# Tuning a minibinder against the toxin RelE

The target was RelE, an addiction module toxin from an unclassified member of the Elusimicrobiota; the sequence used may be just one domain of it. The binder was a 91-residue miniprotein.

Target sequence: MTIGYYPGWLTGFVRDELNELRNDGQRKKAAAKIDFDLHMLETTWPRPQFVSIKSLKGHEPLYELIREYQGIAYRVFFCAKGQEIWLLHVIEKKKQKTPAGDLNLAFDRMQDVLNGKVRRP

Starting binder: MSTKEEIEKRADEILDKVMGEVEDEEDVETATERILVKLFKKFAKKRPLFLSEEDQEKLKSLGMEVVAKGGSKEARRAFIDLFVSVVEKNQ

Predicted complex (target, then binder):
């Protein structure tokens, strides 16, 4: 499997957000933990190992990778298409359910990927 | 060298490399995660490694024990034995 970013594959919203975390002195350790999770996701999908992943009931085949670090939950929404894993959206929330707006955004982006509106270059 | 011995040697090399890089203030879990990434990149390249949830928890726990104990022979043996078992089950 190979990981890419919505909508540009090599560029995208999740990539920009993770870069912001990496460049923030107080959040770069959280970014390192998420980087571990993404490496394991890429290596072990479709039977993920050492990562916390949730299938989103009512929004299949949308998935959510969950990383808790220092009381903050980072949630990375993704879908798989063939040998591609598309990272669709990322949020950071403190012990809260995924907001409906973020879920719907990730779901719409997933549909763009699955319907071929968004493709690997 | 046997296939088992080759796996053990390569896993030992990865442990030595990461343990040589560990800083006094580095989180034990973070160092263990770096070990796991290197192992999976090395040994899951052609075929995925599948672990039960129980084996995942055991392997991570043993890796943290290796890092916390500075790579003691007992902790390293337990970690490597489990990892070799995982690799062999997935061949």
């Amino acid at each position: 499997m190979t990981i890419g970013y919505y909508p540009g594959w090599l560029t995208g919203f999740v990539r920009d957000e993770l870069n912001e975390l990496r460049n923030d002195g107080q959040r770069k350790k959280a970014a390192a933990k998420i980087d571990f999770d993404l490496h394991m996701l890429e290596t072990t999908w479709p039977r993920p190992q050492f990562v916390s992943i949730k299938s989103l009931k009512g929004h299949e085949p949308l998935y959510e990778l969950i990383r808790e670090y220092q009381g903050i939950a980072y949630r990375v929404f993704f879908c798989a298409k063939g040998q591609e894993i598309w990272l669709l959206h990322v949020i950071e929330k403190k012990k809260q359910k995924t907001p409906a707006g973020d879920l719907n955004l990730a779901f719409d982006r997933m549909q763009d990927v699955l319907n071929g509106k968004v493709r690997r270059p | 060298m046997s296939t088992k011995e080759e796996i053990e040697k390569r896993a030992d090399e990865i442990l030595d490399k990461v343990m040589g890089e560990v800083e006094d203030e580095e989180d034990v879990e973070t160092a263990t995660e770096r070990i796991l990434v290197k192992l999976f990149k090395k040994f899951a390249k052609k075929r995925p490694l599948f672990l039960s949830e129980e084996d995942q928890e055991k392997l991570k726990s043993l890796g943290m024990e290796v890092v916390a104990k500075g790579g003691s022979k007992e902790a390293r043996r337990a970690f490597i034995d489990l990892f070799v078992s995982v690799v062999e089950k997935n061949q």

The site on the target comprised a helical stretch from Lys28 to Thr44, a loop from Arg47 to Phe50, and the strand residues Arg67 and Tyr69. The binder approached it with its second helix, the flanking loops and part of its third helix. All structures and outcomes here were model predictions, untested by experiment.

Each round altered the baseline, meaning the best design up to that point.

## Round 1: Glu29Gln + Thr30Ser + Leu36Phe + Phe40Met

Summary for Glu29Gln + Thr30Ser + Leu36Phe + Phe40Met: a predicted setback. In the binder's second helix, Glu29 and Thr30 had made a salt bridge and a hydrogen bond to target Lys33, while Leu36 and Phe40 covered a patch including target Phe36, Met40 and Phe50. The variant could not be placed reliably, and no single replacement could be blamed. The starting design remained the baseline.

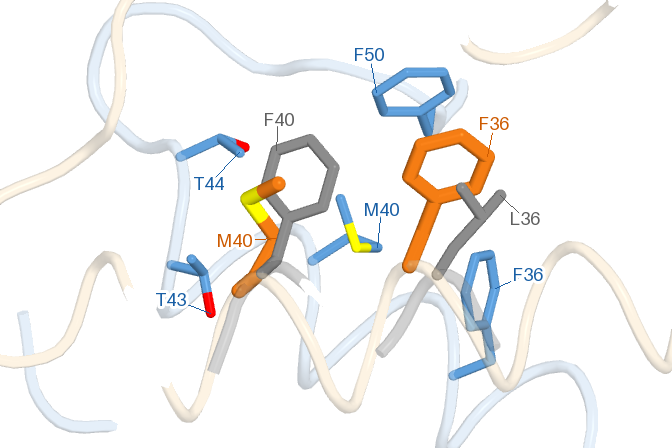
Binder Phe40Met and Leu36Phe near target Phe36, Met40 and Phe50, with old side chains gray, new ones orange and target residues blue. In every panel, a dashed line is a polar contact in that particular model; a bond that most other predictions lack is treated as absent in the text.

## Round 2: Phe50Glu

Introducing Phe50Glu was predicted to raise binding greatly. In the loop after the binder's second helix, Phe50 had rested against target Arg47. Glutamate preserved that packing and added a salt bridge to the same arginine. Because this replacement came alone, the gain belonged to it, most plausibly through the new charge pair. It entered the baseline.

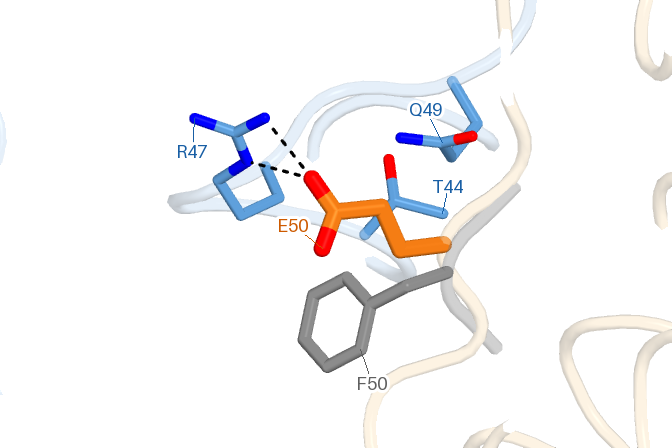
Binder Phe50Glu beside target Thr44, Arg47 and Gln49.

## Round 3: Glu33Tyr + Glu50Asp

Glu33Tyr + Glu50Asp was flagged as probably binding more loosely than the baseline. Binder Glu33, in the second helix, had formed salt bridges with target Lys33 and Arg67. Tyrosine still lay against target Phe36 but offered Arg67 only a hydrogen bond. Binder Asp50 kept the Arg47 bridge and added a hydrogen bond to target Gln49, so the lost charge at position 33 was the likelier cause. Neither replacement was kept.

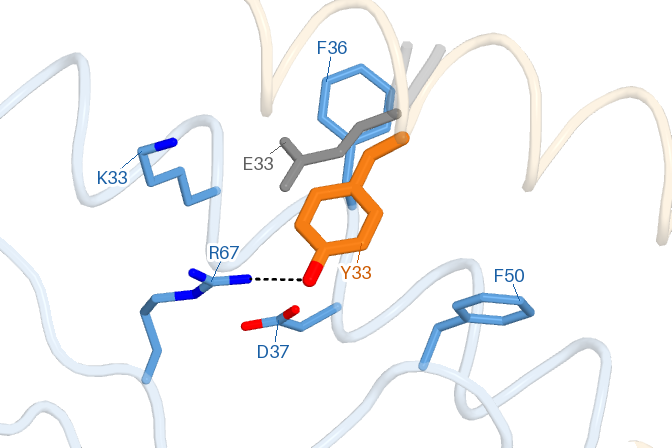
Binder Glu33Tyr among target Lys33, Phe36 and Arg67.

## Round 4: Phe40Arg + Leu49Ile

With Phe40Arg + Leu49Ile, affinity was expected to decrease sharply. Binder Phe40 had sat against target Met40, Thr44, Gln49 and Phe50, whereas the binder's loop residue Leu49 only grazed Gln49. No dependable complex emerged, perhaps because arginine brought a charge onto a largely nonpolar patch. The baseline stood.

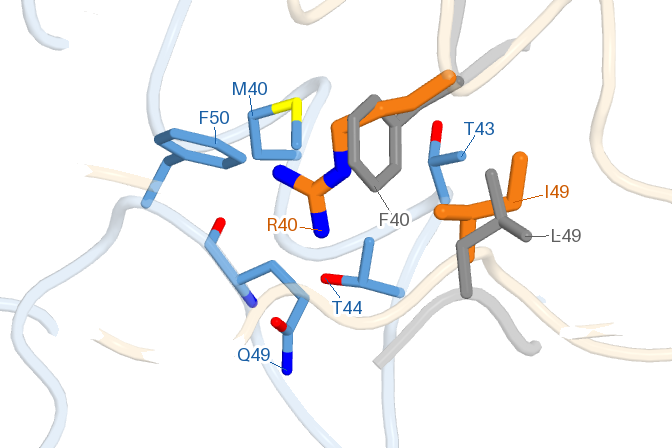
Binder Phe40Arg and Leu49Ile, laid onto the earlier design's pose, near target Met40, Thr44, Gln49 and Phe50.

## Round 5: Glu50His + Lys60Asp

Following Glu50His + Lys60Asp, computed affinity fell far below the baseline. Histidine removed the negative charge facing target Arg47, while Lys60, in the binder's third helix, had only brushed target Phe50. The variant's position was uncertain, though a missing salt bridge was a reasonable suspect. Both replacements were dropped.

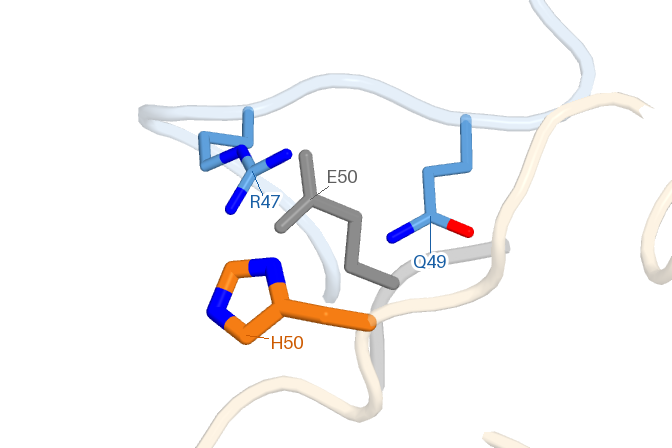
Binder Glu50His beside target Arg47 and Gln49.

## Round 6: Glu33Arg + Phe40Glu + Leu49Thr + Glu50Lys

The calculations indicated that Glu33Arg + Phe40Glu + Leu49Thr + Glu50Lys strongly disfavored complex formation. Two binder acids that had paired with target Lys33, Arg67 and Arg47 became positive, and the ring against target Met40 became an acid. Any of these could have explained the lack of a credible binding mode. The baseline was unchanged.

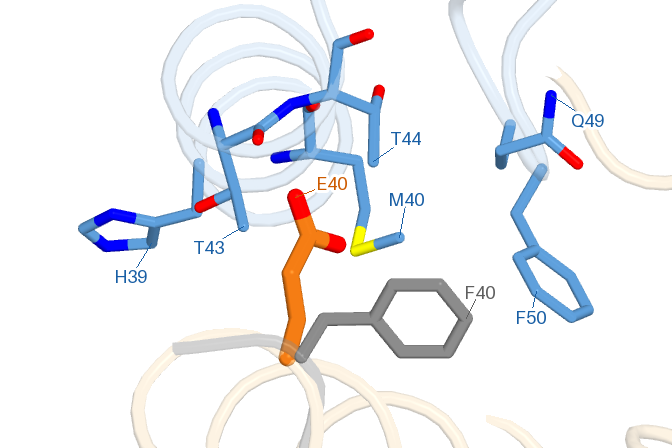
Binder Phe40Glu, laid onto the earlier design's pose, near target Met40, Thr43, Thr44 and Phe50.

## Round 7: Leu36Trp + Leu59Phe

Summary for Leu36Trp + Leu59Phe: a large predicted setback. Binder Leu36 had nestled against target Phe36 and Phe50, and Leu59, in the binder's third helix, also met that Phe50. The larger rings may have crowded this spot, but without a reliable structure that remained a guess. Both leucines stayed.

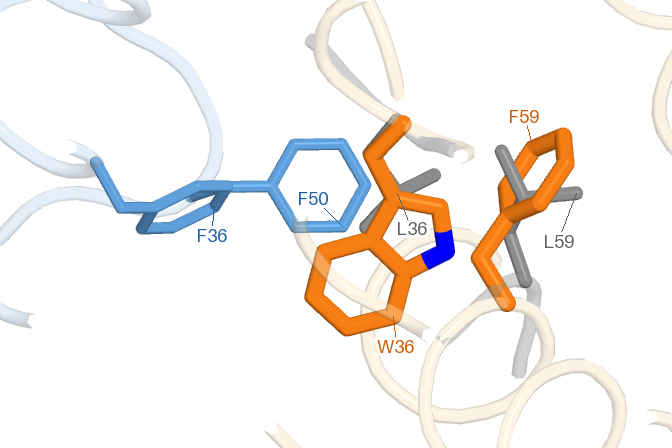
Binder Leu36Trp and Leu59Phe around target Phe36 and Phe50.

## Round 8: Glu50Lys + Leu51Lys

Introducing Glu50Lys + Leu51Lys was predicted to lower binding greatly. Binder Lys50 lost hold of target Arg47, as like charges would suggest. Its loop neighbor Leu51 had made a backbone hydrogen bond to target Gln49 and touched target Phe50; Lys51 instead lay along target Pro48 and Gln49, bonding to the Pro48 backbone. Binder Asp27 also lost its bridge to target Lys33. The pair was discarded.

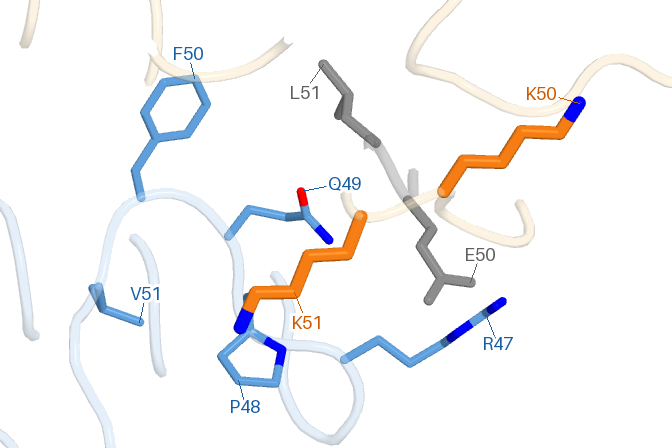
Binder Leu51Lys and Glu50Lys along target Arg47, Pro48, Gln49 and Phe50.

## Round 9: Glu33Lys + Leu49Ile

Glu33Lys + Leu49Ile was flagged as probably binding far more loosely than the baseline, and was not kept. No trustworthy arrangement was found. Binder Leu49 had hardly engaged the target, so suspicion fell on the charge reversal, which set a lysine where glutamate had paired with target Lys33 and Arg67.

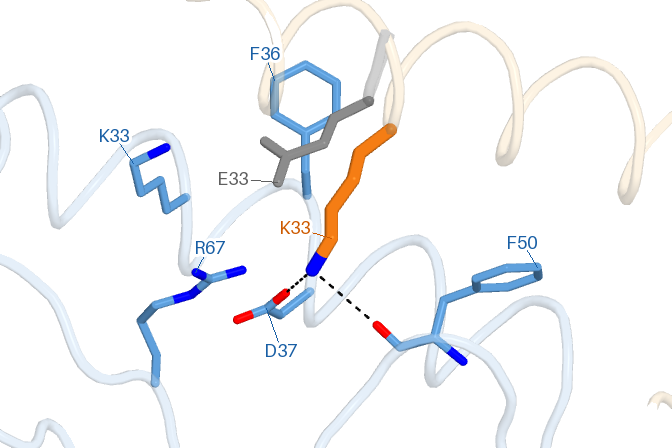
Binder Glu33Lys near target Lys33, Phe36 and Arg67.

## Round 10: Glu33Arg + Val37Ile

With Glu33Arg + Val37Ile, affinity was expected to decrease steeply. Val37, in the binder's second helix, had contacted target Phe36 and His39, and isoleucine added only one carbon. The complex could not be modelled with confidence, as in the other variants with a positive charge at binder position 33, which pointed to repulsion there. The baseline held.

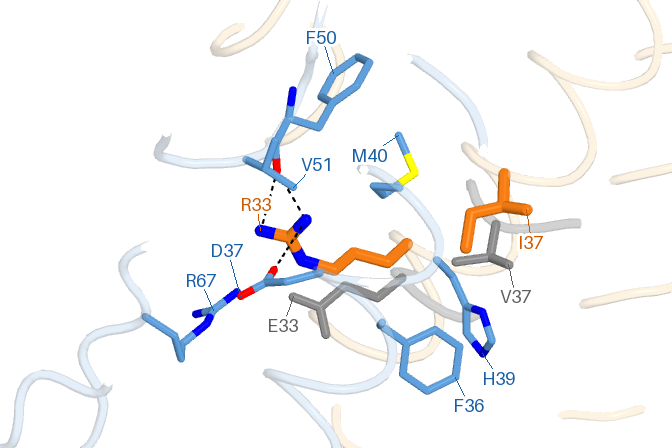
Binder Glu33Arg and Val37Ile near target Phe36, His39, Met40 and Arg67.

## Round 11: Glu50Phe + Gly70Arg

Following Glu50Phe + Gly70Arg, computed affinity dropped well below the baseline. Binder Phe50 again leaned on target Arg47 without a salt bridge, and loop position 70 had no lasting target contact with either residue. The binder also lost Asp27's bridge to target Lys33 and Leu59's contact with target Phe50. This mirrored round 2, supporting the value of the acid, and the variant was set aside.

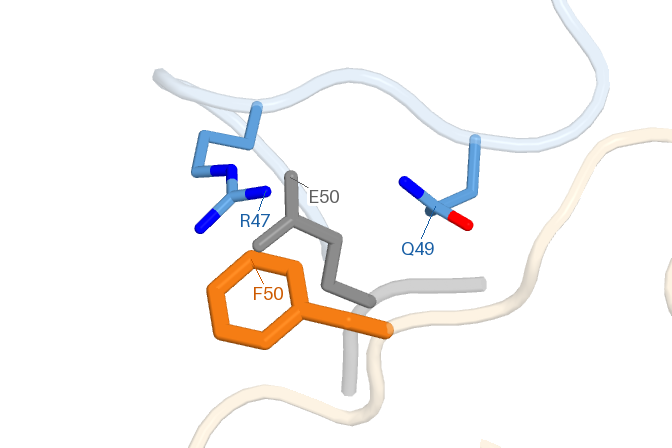
Binder Glu50Phe beside target Arg47 and Gln49.

## Round 12: Thr30Leu + Leu51Val

The calculations indicated that Thr30Leu + Leu51Val disfavored complex formation. Binder Leu30 exchanged a hydrogen bond to target Lys33 for nonpolar contact with Ala32 and Lys33. Binder Val51 kept the backbone bond to target Gln49 but no longer reached target Phe50. Binder Leu49 gained a backbone bond to Gln49, while Gln56 lost its hydrogen bond there. The losses apparently outweighed the gains, and the baseline stayed.

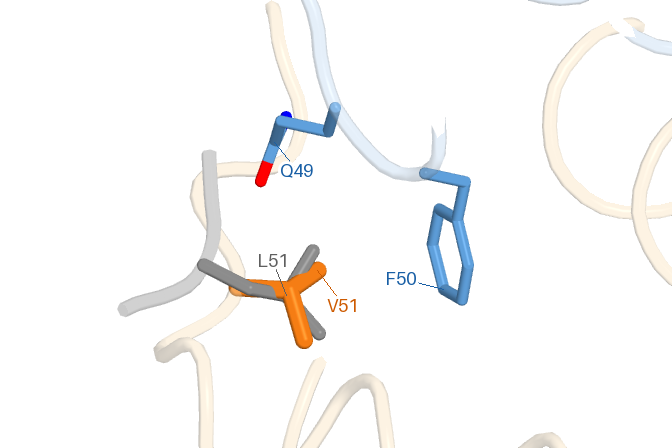
Binder Leu51Val next to target Gln49 and Phe50.

## Round 13: Phe40Leu + Ala44Asn

Summary for Phe40Leu + Ala44Asn: a major predicted setback. Binder Leu40 still met target Met40 and Phe50 but lost Thr44 and Gln49, while Asn44, further along the helix, only skimmed target Thr43 and Thr44. Binder Gln56 lost its hydrogen bond to target Gln49, and Leu59 left target Phe50. Leucine may have been too small for this patch. Neither replacement went forward.

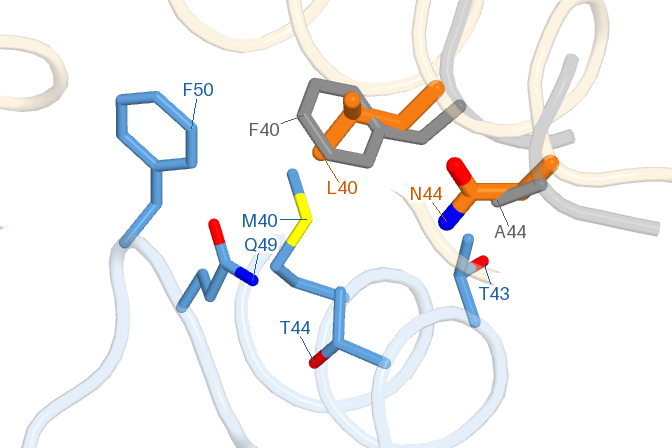
Binder Phe40Leu and Ala44Asn facing target Met40, Thr43, Thr44 and Phe50.

## Round 14: Val22Thr + Phe40Trp

Introducing Val22Thr + Phe40Trp was predicted to raise binding. Binder loop position 22 stayed clear of the target. Trp40 covered target Met40, Thr43 and Phe50, giving up Thr44 and Gln49. Binder Glu29 gained a bridge to target Arg67, although Glu33 lost its bridge to target Lys33 and binder Lys60 came near the like-charged Arg67. A broader ring plausibly suited the patch, but its effect was not isolated. Both replacements joined the baseline.

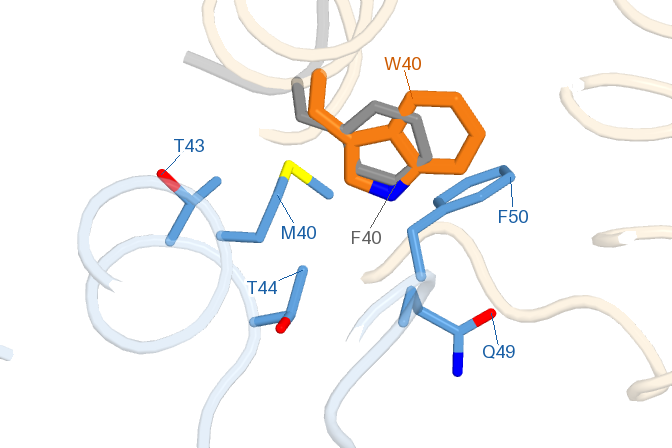
Binder Phe40Trp against target Met40, Thr43 and Phe50.

## Round 15: Leu36Val + Leu51Phe

Leu36Val + Leu51Phe was flagged as probably binding much more loosely than the baseline. Binder Val36 retained target Phe36 and Phe50 and added Met40. Binder Phe51 kept both the backbone bond to target Gln49 and the contact with target Phe50, which Leu59 also regained. These contacts did not explain the decline. The pair was left out.

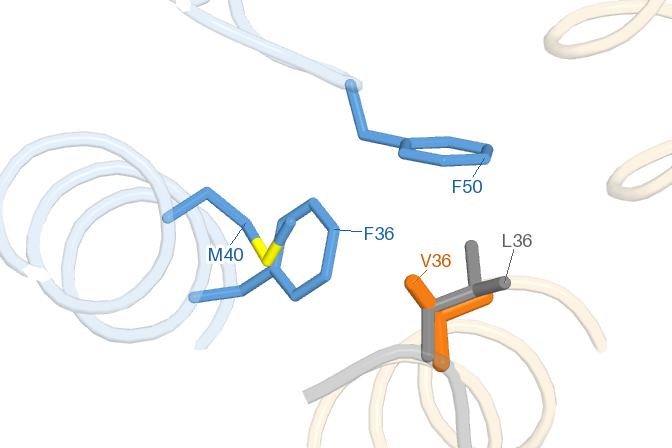
Binder Leu36Val near target Phe36, Met40 and Phe50.

## Round 16: Arg10Ile + Glu25Asp

With Arg10Ile + Glu25Asp, affinity was expected to increase. Position 10, in the binder's first helix, had no steady partner on the target. In the loop before the second helix, Glu25 had just grazed target Lys29; the shorter Asp25 made a backbone hydrogen bond to it and a salt bridge with target Lys28. This new anchor was the likelier contributor, and both replacements were carried forward.

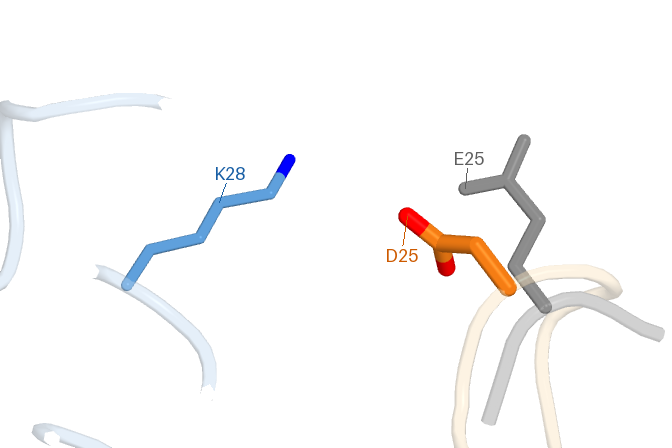
Binder Glu25Asp beside target Lys28.

## Round 17: Asp12Gln + Val37Phe + Arg47Val + Glu53Lys

Following Asp12Gln + Val37Phe + Arg47Val + Glu53Lys, computed affinity rose above the baseline. Of these binder positions, only 37 steadily touched the target. Phenylalanine met target Phe36, His39 and Met40, just as valine had by then, while binder Trp40 lost target Thr43. The ring may have filled the space better, but the contacts did not settle the cause. All four replacements were kept.

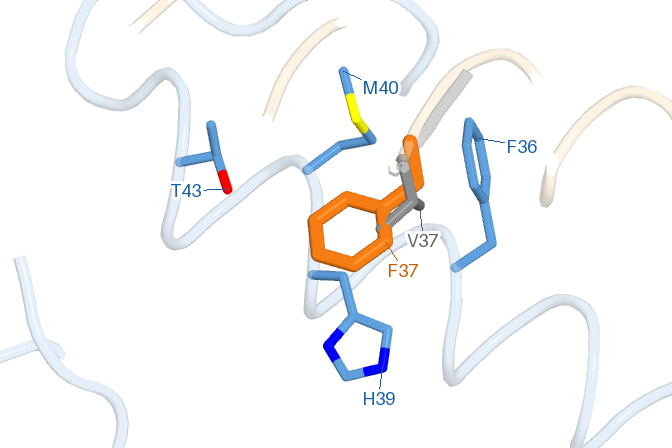
Binder Val37Phe against target Phe36, His39 and Met40.

## What this target wants from a binder

The round 17 design was the best overall, with a confidently modelled interface and a predicted standing far above the start. It carried the replacements from rounds 2, 14, 16 and 17.

Final binder: MSTKEEIEKIAQEILDKVMGETEDDEDVETATERILFKLWKKFAKKVPLELSKEDQEKLKSLGMEVVAKGGSKEARRAFIDLFVSVVEKNQ

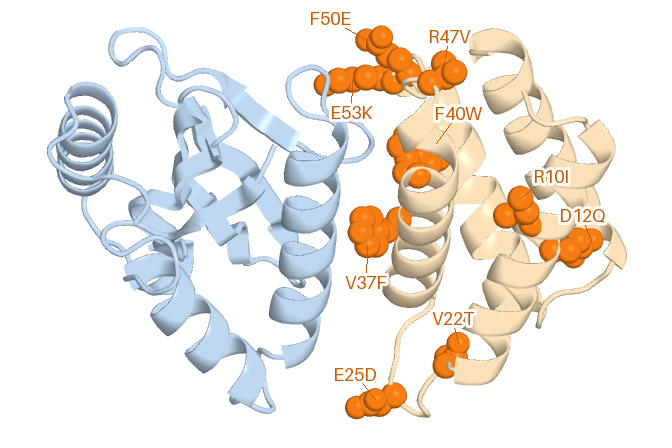
The whole final complex, with the target pale blue, the binder pale orange and side chains that differ from the start as orange spheres.

The predictions favored acids facing the target's basic residues. The clearest case was binder Glu50 with target Arg47. Binder Asp25 paired with target Lys28, Asp27 and Glu29 with Lys33, and Glu29 and Glu33 with Arg67, while Thr30 added a hydrogen bond to Lys33.

Over target Phe36, His39, Met40 and Phe50, they favored nonpolar binder side chains: leucine at 36 and aromatic rings at 37 and 40. Binder Leu51, through its backbone, and Gln56 hydrogen-bonded to target Gln49.

The predictions argued against removing or reversing the negative charge at binder positions 33 and 50, placing a charged or nonaromatic residue at 40, and replacing Leu36 or Leu51. Those warnings came mostly from combined replacements, so they were less certain than the preference for Glu50.